# A nanobody interface with a DUF2513 domain

The starting design was a 125-residue nanobody that lay across a helix and an adjoining loop of its target, a DUF2513 domain-containing protein from Chloroflexota. All structures and changes in binding reported here were predicted, and none was measured.

Target sequence: MKRYMALILEILRFTERQCGDEHMIQPPEIDGYTPRQVHYHVGLCGEAGYLHVQASSKRGEFFIQSLTWQGHEELDKHRNGARS

Starting design: EVQLQASGGGFVQPGGSLRLSCAASGYTDGIAYMGWFRQAPGKEREFVSAINMRDGSRTYYADSVKGRFTISRDNSKNTVYLQMNSLRAEDTATYYCAPSLISILDFSESWYDYWGQGTQVTVSS

The two are predicted to dock like this:
Amino acid sequence: MKRYMALILEILRFTERQCGDEHMIQPPEIDGYTPRQVHYHVGLCGEAGYLHVQASSKRGEFFIQSLTWQGHEELDKHRNGARS
Amino acid sequence: EVQLQASGGGFVQPGGSLRLSCAASGYTDGIAYMGWFRQAPGKEREFVSAINMRDGSRTYYADSVKGRFTISRDNSKNTVYLQMNSLRAEDTATYYCAPSLISILDFSESWYDYWGQGTQVTVSS
Repeated sequence: MKRYMALILEILRFTERQCGDEHMIQPPEIDGYTPRQVHYHVGLCGEAGYLHVQASSKRGEFFIQSLTWQGHEELDKHRNGARS
Repeated sequence: EVQLQASGGGFVQPGGSLRLSCAASGYTDGIAYMGWFRQAPGKEREFVSAINMRDGSRTYYADSVKGRFTISRDNSKNTVYLQMNSLRAEDTATYYCAPSLISILDFSESWYDYWGQGTQVTVSS
């Protein structure tokens, strides 16, 4: 499955906006990507150290807990014209 | 900072048509959706329509307006249009446009920011 940095960034933006009210955030439905693509990229965010994630007992599901420090730094690099 | 200006409102008889425009100015990088919302007096703001700014063929409508309203965009400019046909008294409201930085399939107003003034649409009974 191909990695899309645009999808990584939308997952991080989603998490930032949701942070503070919930500790078990269900991955979003993002227009133009399948639920399987979103699940895969949530997993990549966990591997990269951008998100704290928790695997569900259901096959192929993750829940998002929060952004890590690295996740905030990565998101800041892509804010207001920042470069990757 | 991005700024949005909605225009094209007015008075129209039931069954009539109006075309609203939403022009974005300022820094528009990262806009994923442009959305139209409306608010009638004493009611909460409700979703009307949205268009994906990365892929303009991806359009979404509230059930109450589907088949009567068409959202579109100008590919050369950051301008979005709402063609409103077969207008009804129930469509009377202030219409707002707002962007979202996330292309989430949840059209709650909480995902949208930078709300401009709005434009009044009045359908006389």

Residues are numbered sequentially along each chain, not by an antibody scheme. The nanobody's CDR3 covered the helix: Ile102, Ile104 and Trp111 lay against target Phe14, Ser103 hydrogen-bonded to target Glu10, and Asp113 paired with target Arg17. In the target's loop, Asp31 was surrounded by the nanobody's Tyr33, Asn52, Arg58 and Tyr60. Tyr27 of CDR1 rested on Asn80, near the target's C-terminus. Each variant was made from the running best and compared with it, and all substitutions were in the nanobody.

## The C-terminal edge and the Asp31 loop

The variant with phenylalanine in place of Tyr27, valine in place of Ile104 and tryptophan in place of Tyr114 was predicted to bind the target better. Phe27 and Val104 kept their predecessors' contacts with target Asn80 and Phe14. Tyr114 had held no steady contact, whereas the larger Trp114 reached target Arg83. Although Ile102 left target Phe14, CDR1 engaged more fully: Thr28 hydrogen-bonded to target Arg79 and Asn80, and Asp29 formed a salt bridge with target Arg13. No single substitution could be credited, and all three were carried forward.

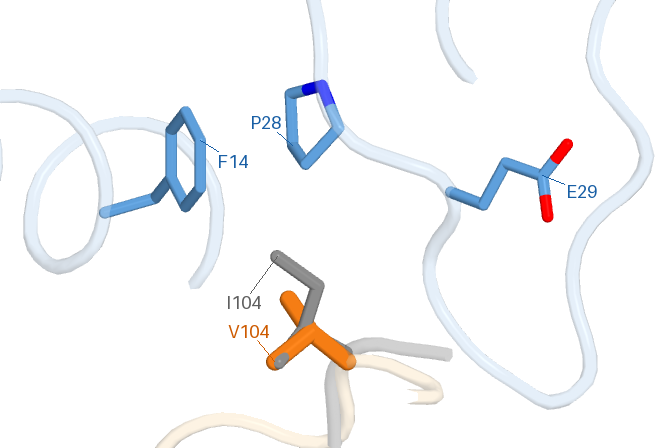
Valine in place of Ile104 beside target Phe14, Pro28 and Glu29, with the old side chain gray, the new one orange and target residues blue. Dashes in these pictures mark polar contacts in a single prediction; the discussion ignores those that don't recur across predictions.

With serine in place of Phe27, glutamate in place of Asn52 and glutamine in place of Leu101, the modelled complex bound far less tightly than the running best. No reliable arrangement of the two proteins emerged. Phe27 and Leu101 had offered nonpolar surface to target Asn80 and Arg13, and Asn52 had hydrogen-bonded to target Asp31. A glutamate there might repel the aspartate, though its share of the loss was unknown.

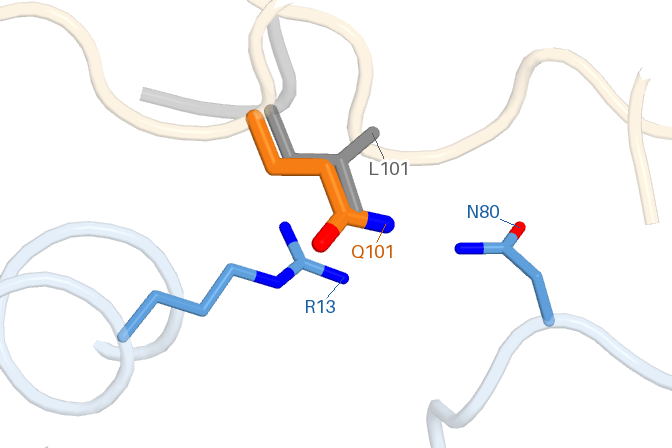
Glutamine in place of Leu101, laid onto the earlier pose beside target Arg13 and Asn80.

With isoleucine in place of Gly26 and lysine in place of Arg58, predicted binding came out much weaker, and the nanobody's position was uncertain. Gly26 had only grazed target Asn80, while Arg58 had paired with target Asp31 and lain against Gly32. Lysine keeps the charge but lacks arginine's flat, multidentate head, and isoleucine restricts a backbone that glycine leaves flexible. Either could have mattered.

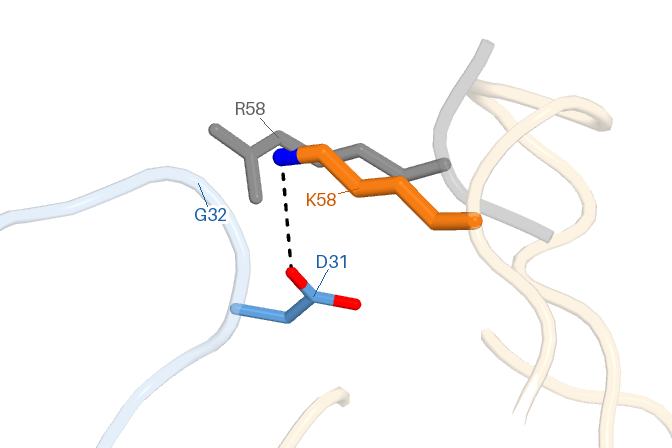
Lysine in place of Arg58 beside target Asp31 and Gly32.

Serine in place of Asp29 together with glutamate in place of Ser103 gave a probable large impairment, with no dependable model of the complex. Asp29 had engaged target Arg13 and His78, and serine could not reproduce its salt bridge. Ser103 had hydrogen-bonded to target Glu10 and the backbone of Asp31, so a glutamate would plausibly have been unwelcome between these acidic residues.

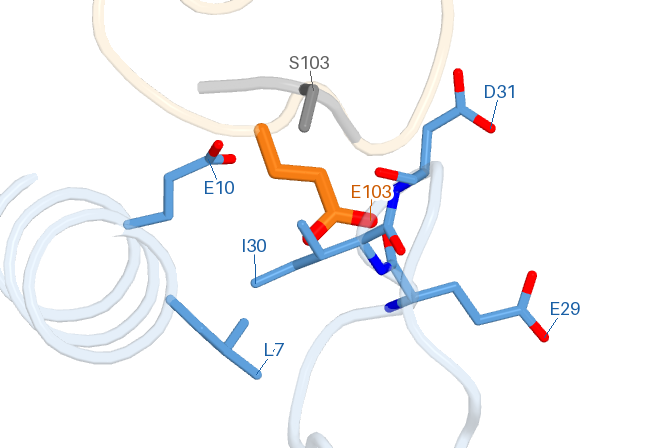
Glutamate in place of Ser103, laid onto the earlier pose among target Leu7, Glu10, Glu29, Ile30 and Asp31.

Given isoleucine in place of Phe27, arginine in place of Asn52 and isoleucine in place of Val104, recognition of the target was expected to deteriorate sharply. The binding mode was again unresolved. Ile104 had already lain against target Phe14 in the starting design, so suspicion fell more on the loss of the ring at target Asn80 or on the much longer side chain beside target Asp31.

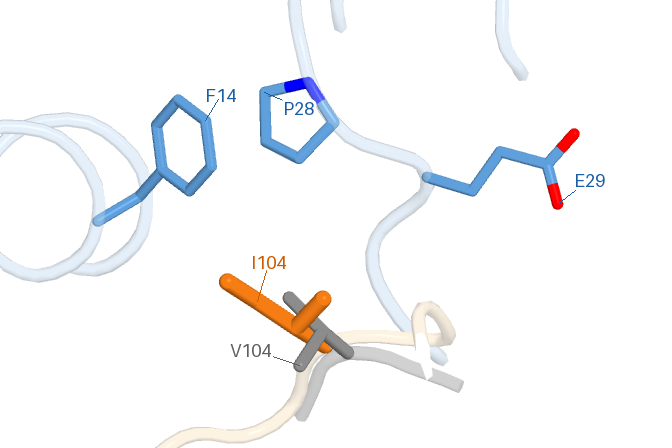
Isoleucine in place of Val104 beside target Phe14, Pro28 and Glu29.

## The Arg13 helix and its flanks

The variant with phenylalanine in place of Ile102 probably bound the target far worse. The ring kept isoleucine's contact with target Arg13 and added Arg17, and Leu105 settled against target Glu29. However, the nanobody shifted, Phe27 left target Asn80, and Thr28 lost its hydrogen bonds to target Arg79 and Asn80. The local gain in CDR3 appeared to cost CDR1 its hold.

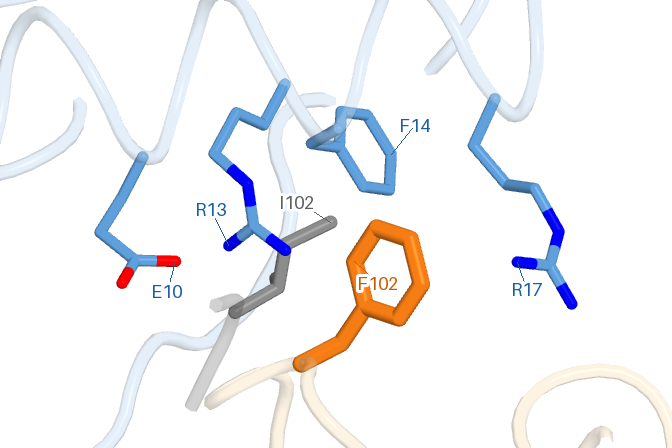
Phenylalanine in place of Ile102 beside target Glu10, Arg13, Phe14 and Arg17.

With valine in place of Leu101, the computed complex bound less tightly than the running best. Valine still lay against target Arg13 and even added a hydrogen bond to it through its own backbone, so the contacts did not explain the decline. The shorter side chain may have filled the space less well.

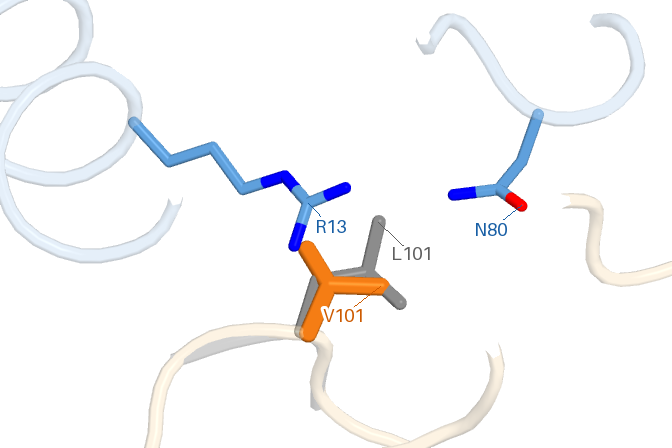
Valine in place of Leu101 beside target Arg13 and Asn80.

With leucine in place of Thr28 and arginine in place of the nanobody's Tyr33, predicted binding came out stronger. Leu28 gave up threonine's hydrogen bond to the backbone of target Arg79, but packed against His78 and kept its own backbone bond to Asn80. Arg33 made no lasting contact where tyrosine had bonded to target Asp31, and Arg58 now lay against that aspartate. The new nonpolar contact may have helped, as may added positive charge near an acidic loop. Both substitutions entered the running best.

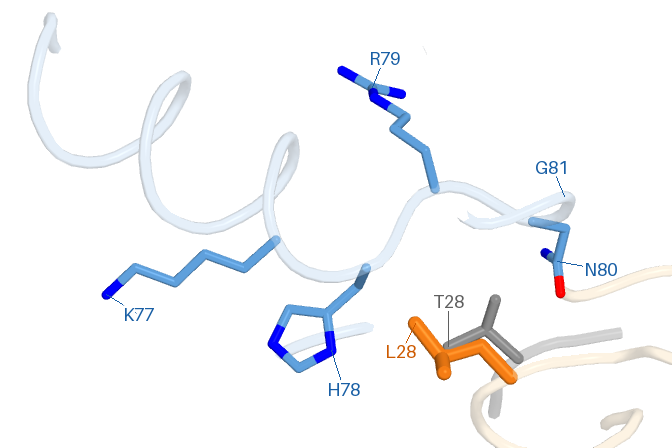
Leucine in place of Thr28 beside target Lys77, His78, Arg79, Asn80 and Gly81.

Tyrosine in place of Phe27 combined with valine in place of Trp111 gave a probable severe impairment, leaving no credible placement of the nanobody. Phe27 had by then only brushed target Asn80, and tyrosine was the original residue. The likelier cause was thus at position 111, where valine could hardly replace the broad indole covering target Phe14 and Arg17.

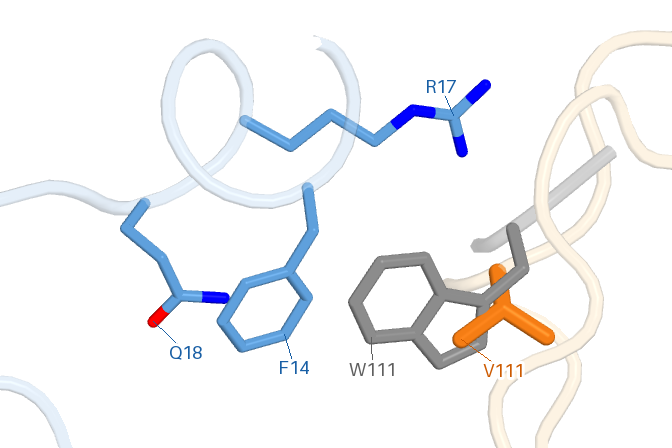
Valine in place of Trp111 beside target Phe14, Arg17 and Gln18.

When phenylalanine in place of Ile102 was tried on this newer background, recognition of the target was predicted to improve. Isoleucine had touched only target Arg13, whereas the ring now spanned Arg13, Phe14 and Arg17, and Trp114 gained contact with target Asn80. An aromatic face suits both a neighbouring ring and the flat ends of arginines. The same substitution had been strongly unfavorable earlier, and the backgrounds differed only at positions 28 and 33. Perhaps Leu28 anchored CDR1 in a way that accommodated the ring, although Arg33 could not be excluded. Phe102 was retained.

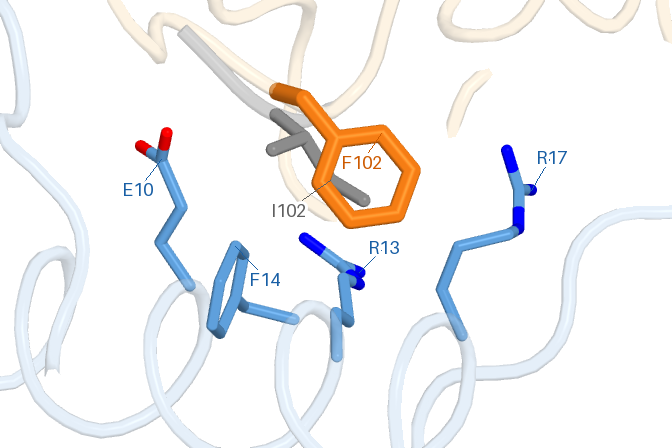
Phenylalanine in place of Ile102, on the newer background, beside target Glu10, Arg13, Phe14 and Arg17.

The variant with lysine in place of Leu101 was modelled to bind the target far worse. Lysine exchanged leucine's packing on target Arg13 for a hydrogen bond to Asn80. Asp29 lost both its salt bridge with that arginine and its contact with target Leu9, and Arg54 no longer lay against target Tyr33. A positive charge beside Arg13 probably disturbed the pairing, at a cost the new hydrogen bond did not repay.

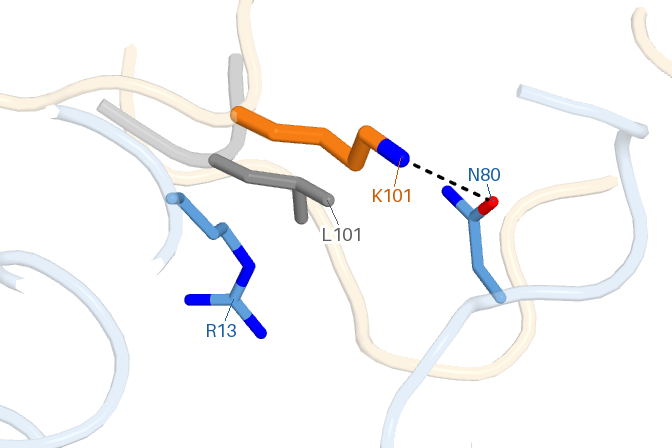
Lysine in place of Leu101 beside target Arg13 and Asn80.

## Contacts across the CDR loops

With threonine in place of Gly26, arginine in place of Asn52 and glutamine in place of Trp114, the predicted complex bound much less tightly. Arg52 formed a salt bridge with target Asp31, replacing asparagine's hydrogen bonds to its side chain and backbone. Neither Thr26 nor Gln114 held a steady contact, so tryptophan's cover of target Asn80 and Arg83 was gone. The nanobody moved, separating Leu28 from target His78 and Asn80, and Asp29 from target Leu9. The added salt bridge evidently did not compensate.

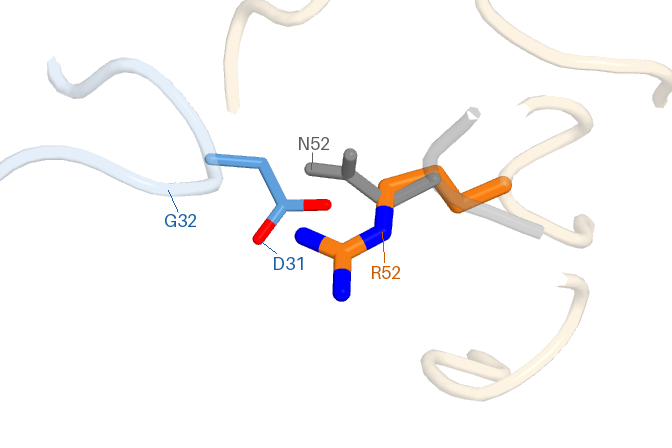
Arginine in place of Asn52 beside target Asp31 and Gly32.

With methionine in place of Leu101, alanine in place of Ser103 and phenylalanine in place of Trp111, computed binding came out far weaker. Met101 only skimmed target Glu10 and Arg13. Ala103 kept the backbone hydrogen bonds but lacked serine's hydroxyl for target Glu10, while Phe111 met the same residues as tryptophan. The pose changed, and Leu28 and Asp29 lost the same contacts as in the preceding variant, suggesting that the fit of CDR3 influenced where CDR1 lay.

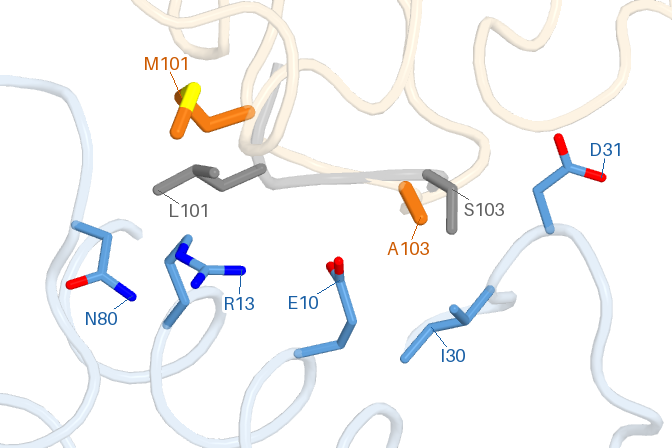
Alanine in place of Ser103 and methionine in place of Leu101 among target Glu10, Arg13, Ile30, Asp31 and Asn80.

Valine in place of Arg58 along with tryptophan in place of Phe102 gave a probable large impairment, and no trustworthy pose. Valine could not form arginine's salt bridge with target Asp31, and tryptophan may have been too large for the site among target Arg13, Phe14 and Arg17. The two effects were not separated.

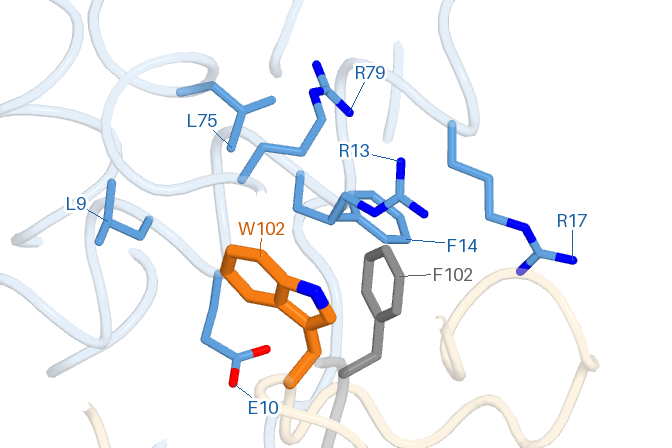
Tryptophan in place of Phe102 among target Leu9, Glu10, Arg13, Phe14, Arg17, Leu75 and Arg79.

Given serine in place of Leu101, leucine in place of Phe102 and threonine in place of Val104, recognition was expected to deteriorate greatly. Ser101 made only glancing contact with target Glu10 and Arg13, Leu102 fell short of target Arg17, and Thr104 remained against target Phe14 with a more polar side chain. Leu28 again left target His78 and Asn80, and Asp29 left target Leu9. Reduced nonpolar bulk along the helix was a plausible cause.

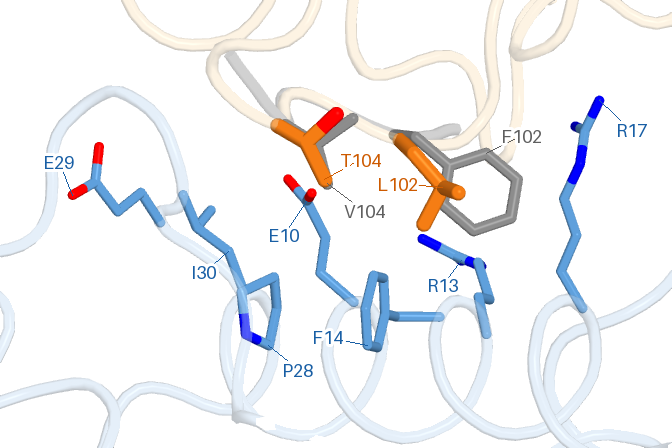
Leucine in place of Phe102 and threonine in place of Val104 among target Glu10, Arg13, Phe14, Arg17, Pro28, Glu29 and Ile30.

The variant with valine in place of Leu28, tryptophan in place of Asp29 and tyrosine in place of Ala32 probably bound far worse, and could not be placed with confidence. It shortened the side chain on target His78, removed the charge paired with target Arg13, and put a large ring where alanine had just grazed target Glu10. Lost pairing and crowding were both possible explanations.

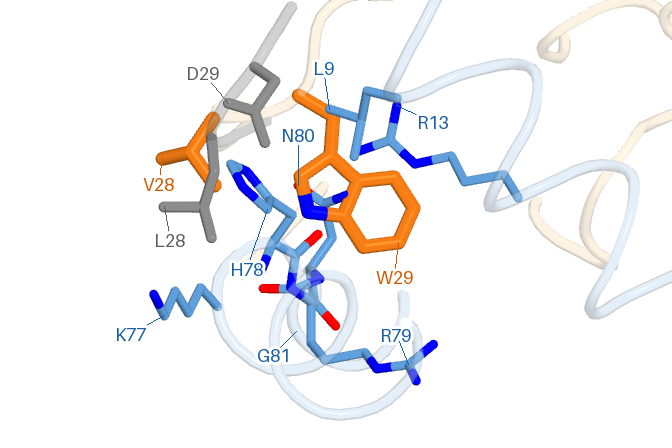
Tryptophan in place of Asp29 and valine in place of Leu28, laid onto the earlier pose among target Leu9, Arg13, Lys77, His78, Arg79, Asn80 and Gly81.

## The assembled interface

The best design overall carried Phe27, Leu28, Arg33, Phe102, Val104 and Trp114. It was predicted to bind far better than the starting design, with a confidently modelled interface.

Final design: EVQLQASGGGFVQPGGSLRLSCAASGFLDGIARMGWFRQAPGKEREFVSAINMRDGSRTYYADSVKGRFTISRDNSKNTVYLQMNSLRAEDTATYYCAPSLFSVLDFSESWYDWWGQGTQVTVSS

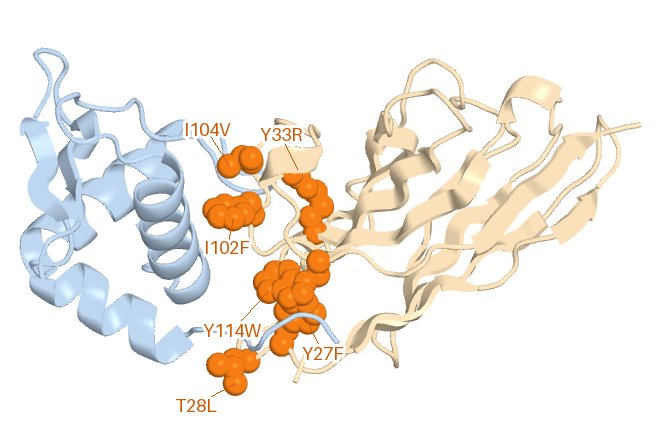
The final complex, with the target pale blue, the nanobody pale orange and the side chains that differ from the start as orange spheres.

Along the target's Arg13 helix, the predictions favored a nonpolar CDR3 surface: leucine at nanobody position 101, phenylalanine at 102 provided Leu28 and Arg33 were present, valine at 104 and tryptophan at 111. The favored design framed this surface with polar pairs, Asp29 with target Arg13, Ser103 with target Glu10 and Asp113 with target Arg17. It held target Asp31 with Asn52, Arg58 and Tyr60, and covered the target's His78, Asn80 and Arg83 with the large nonpolar side chains of Phe27, Leu28 and Trp114.

The clearest things to avoid were a shorter or positively charged side chain at nanobody position 101. On the evidence of combined substitutions only, the predictions also disfavored acidic residues facing target Glu10 or Asp31, replacement of Asp29, Asn52 or Arg58, and smaller residues at 111 or 114. Above all, they favored keeping CDR1 and CDR3 seated together, since a new local contact did not make up for CDR1 losing its hold on the target.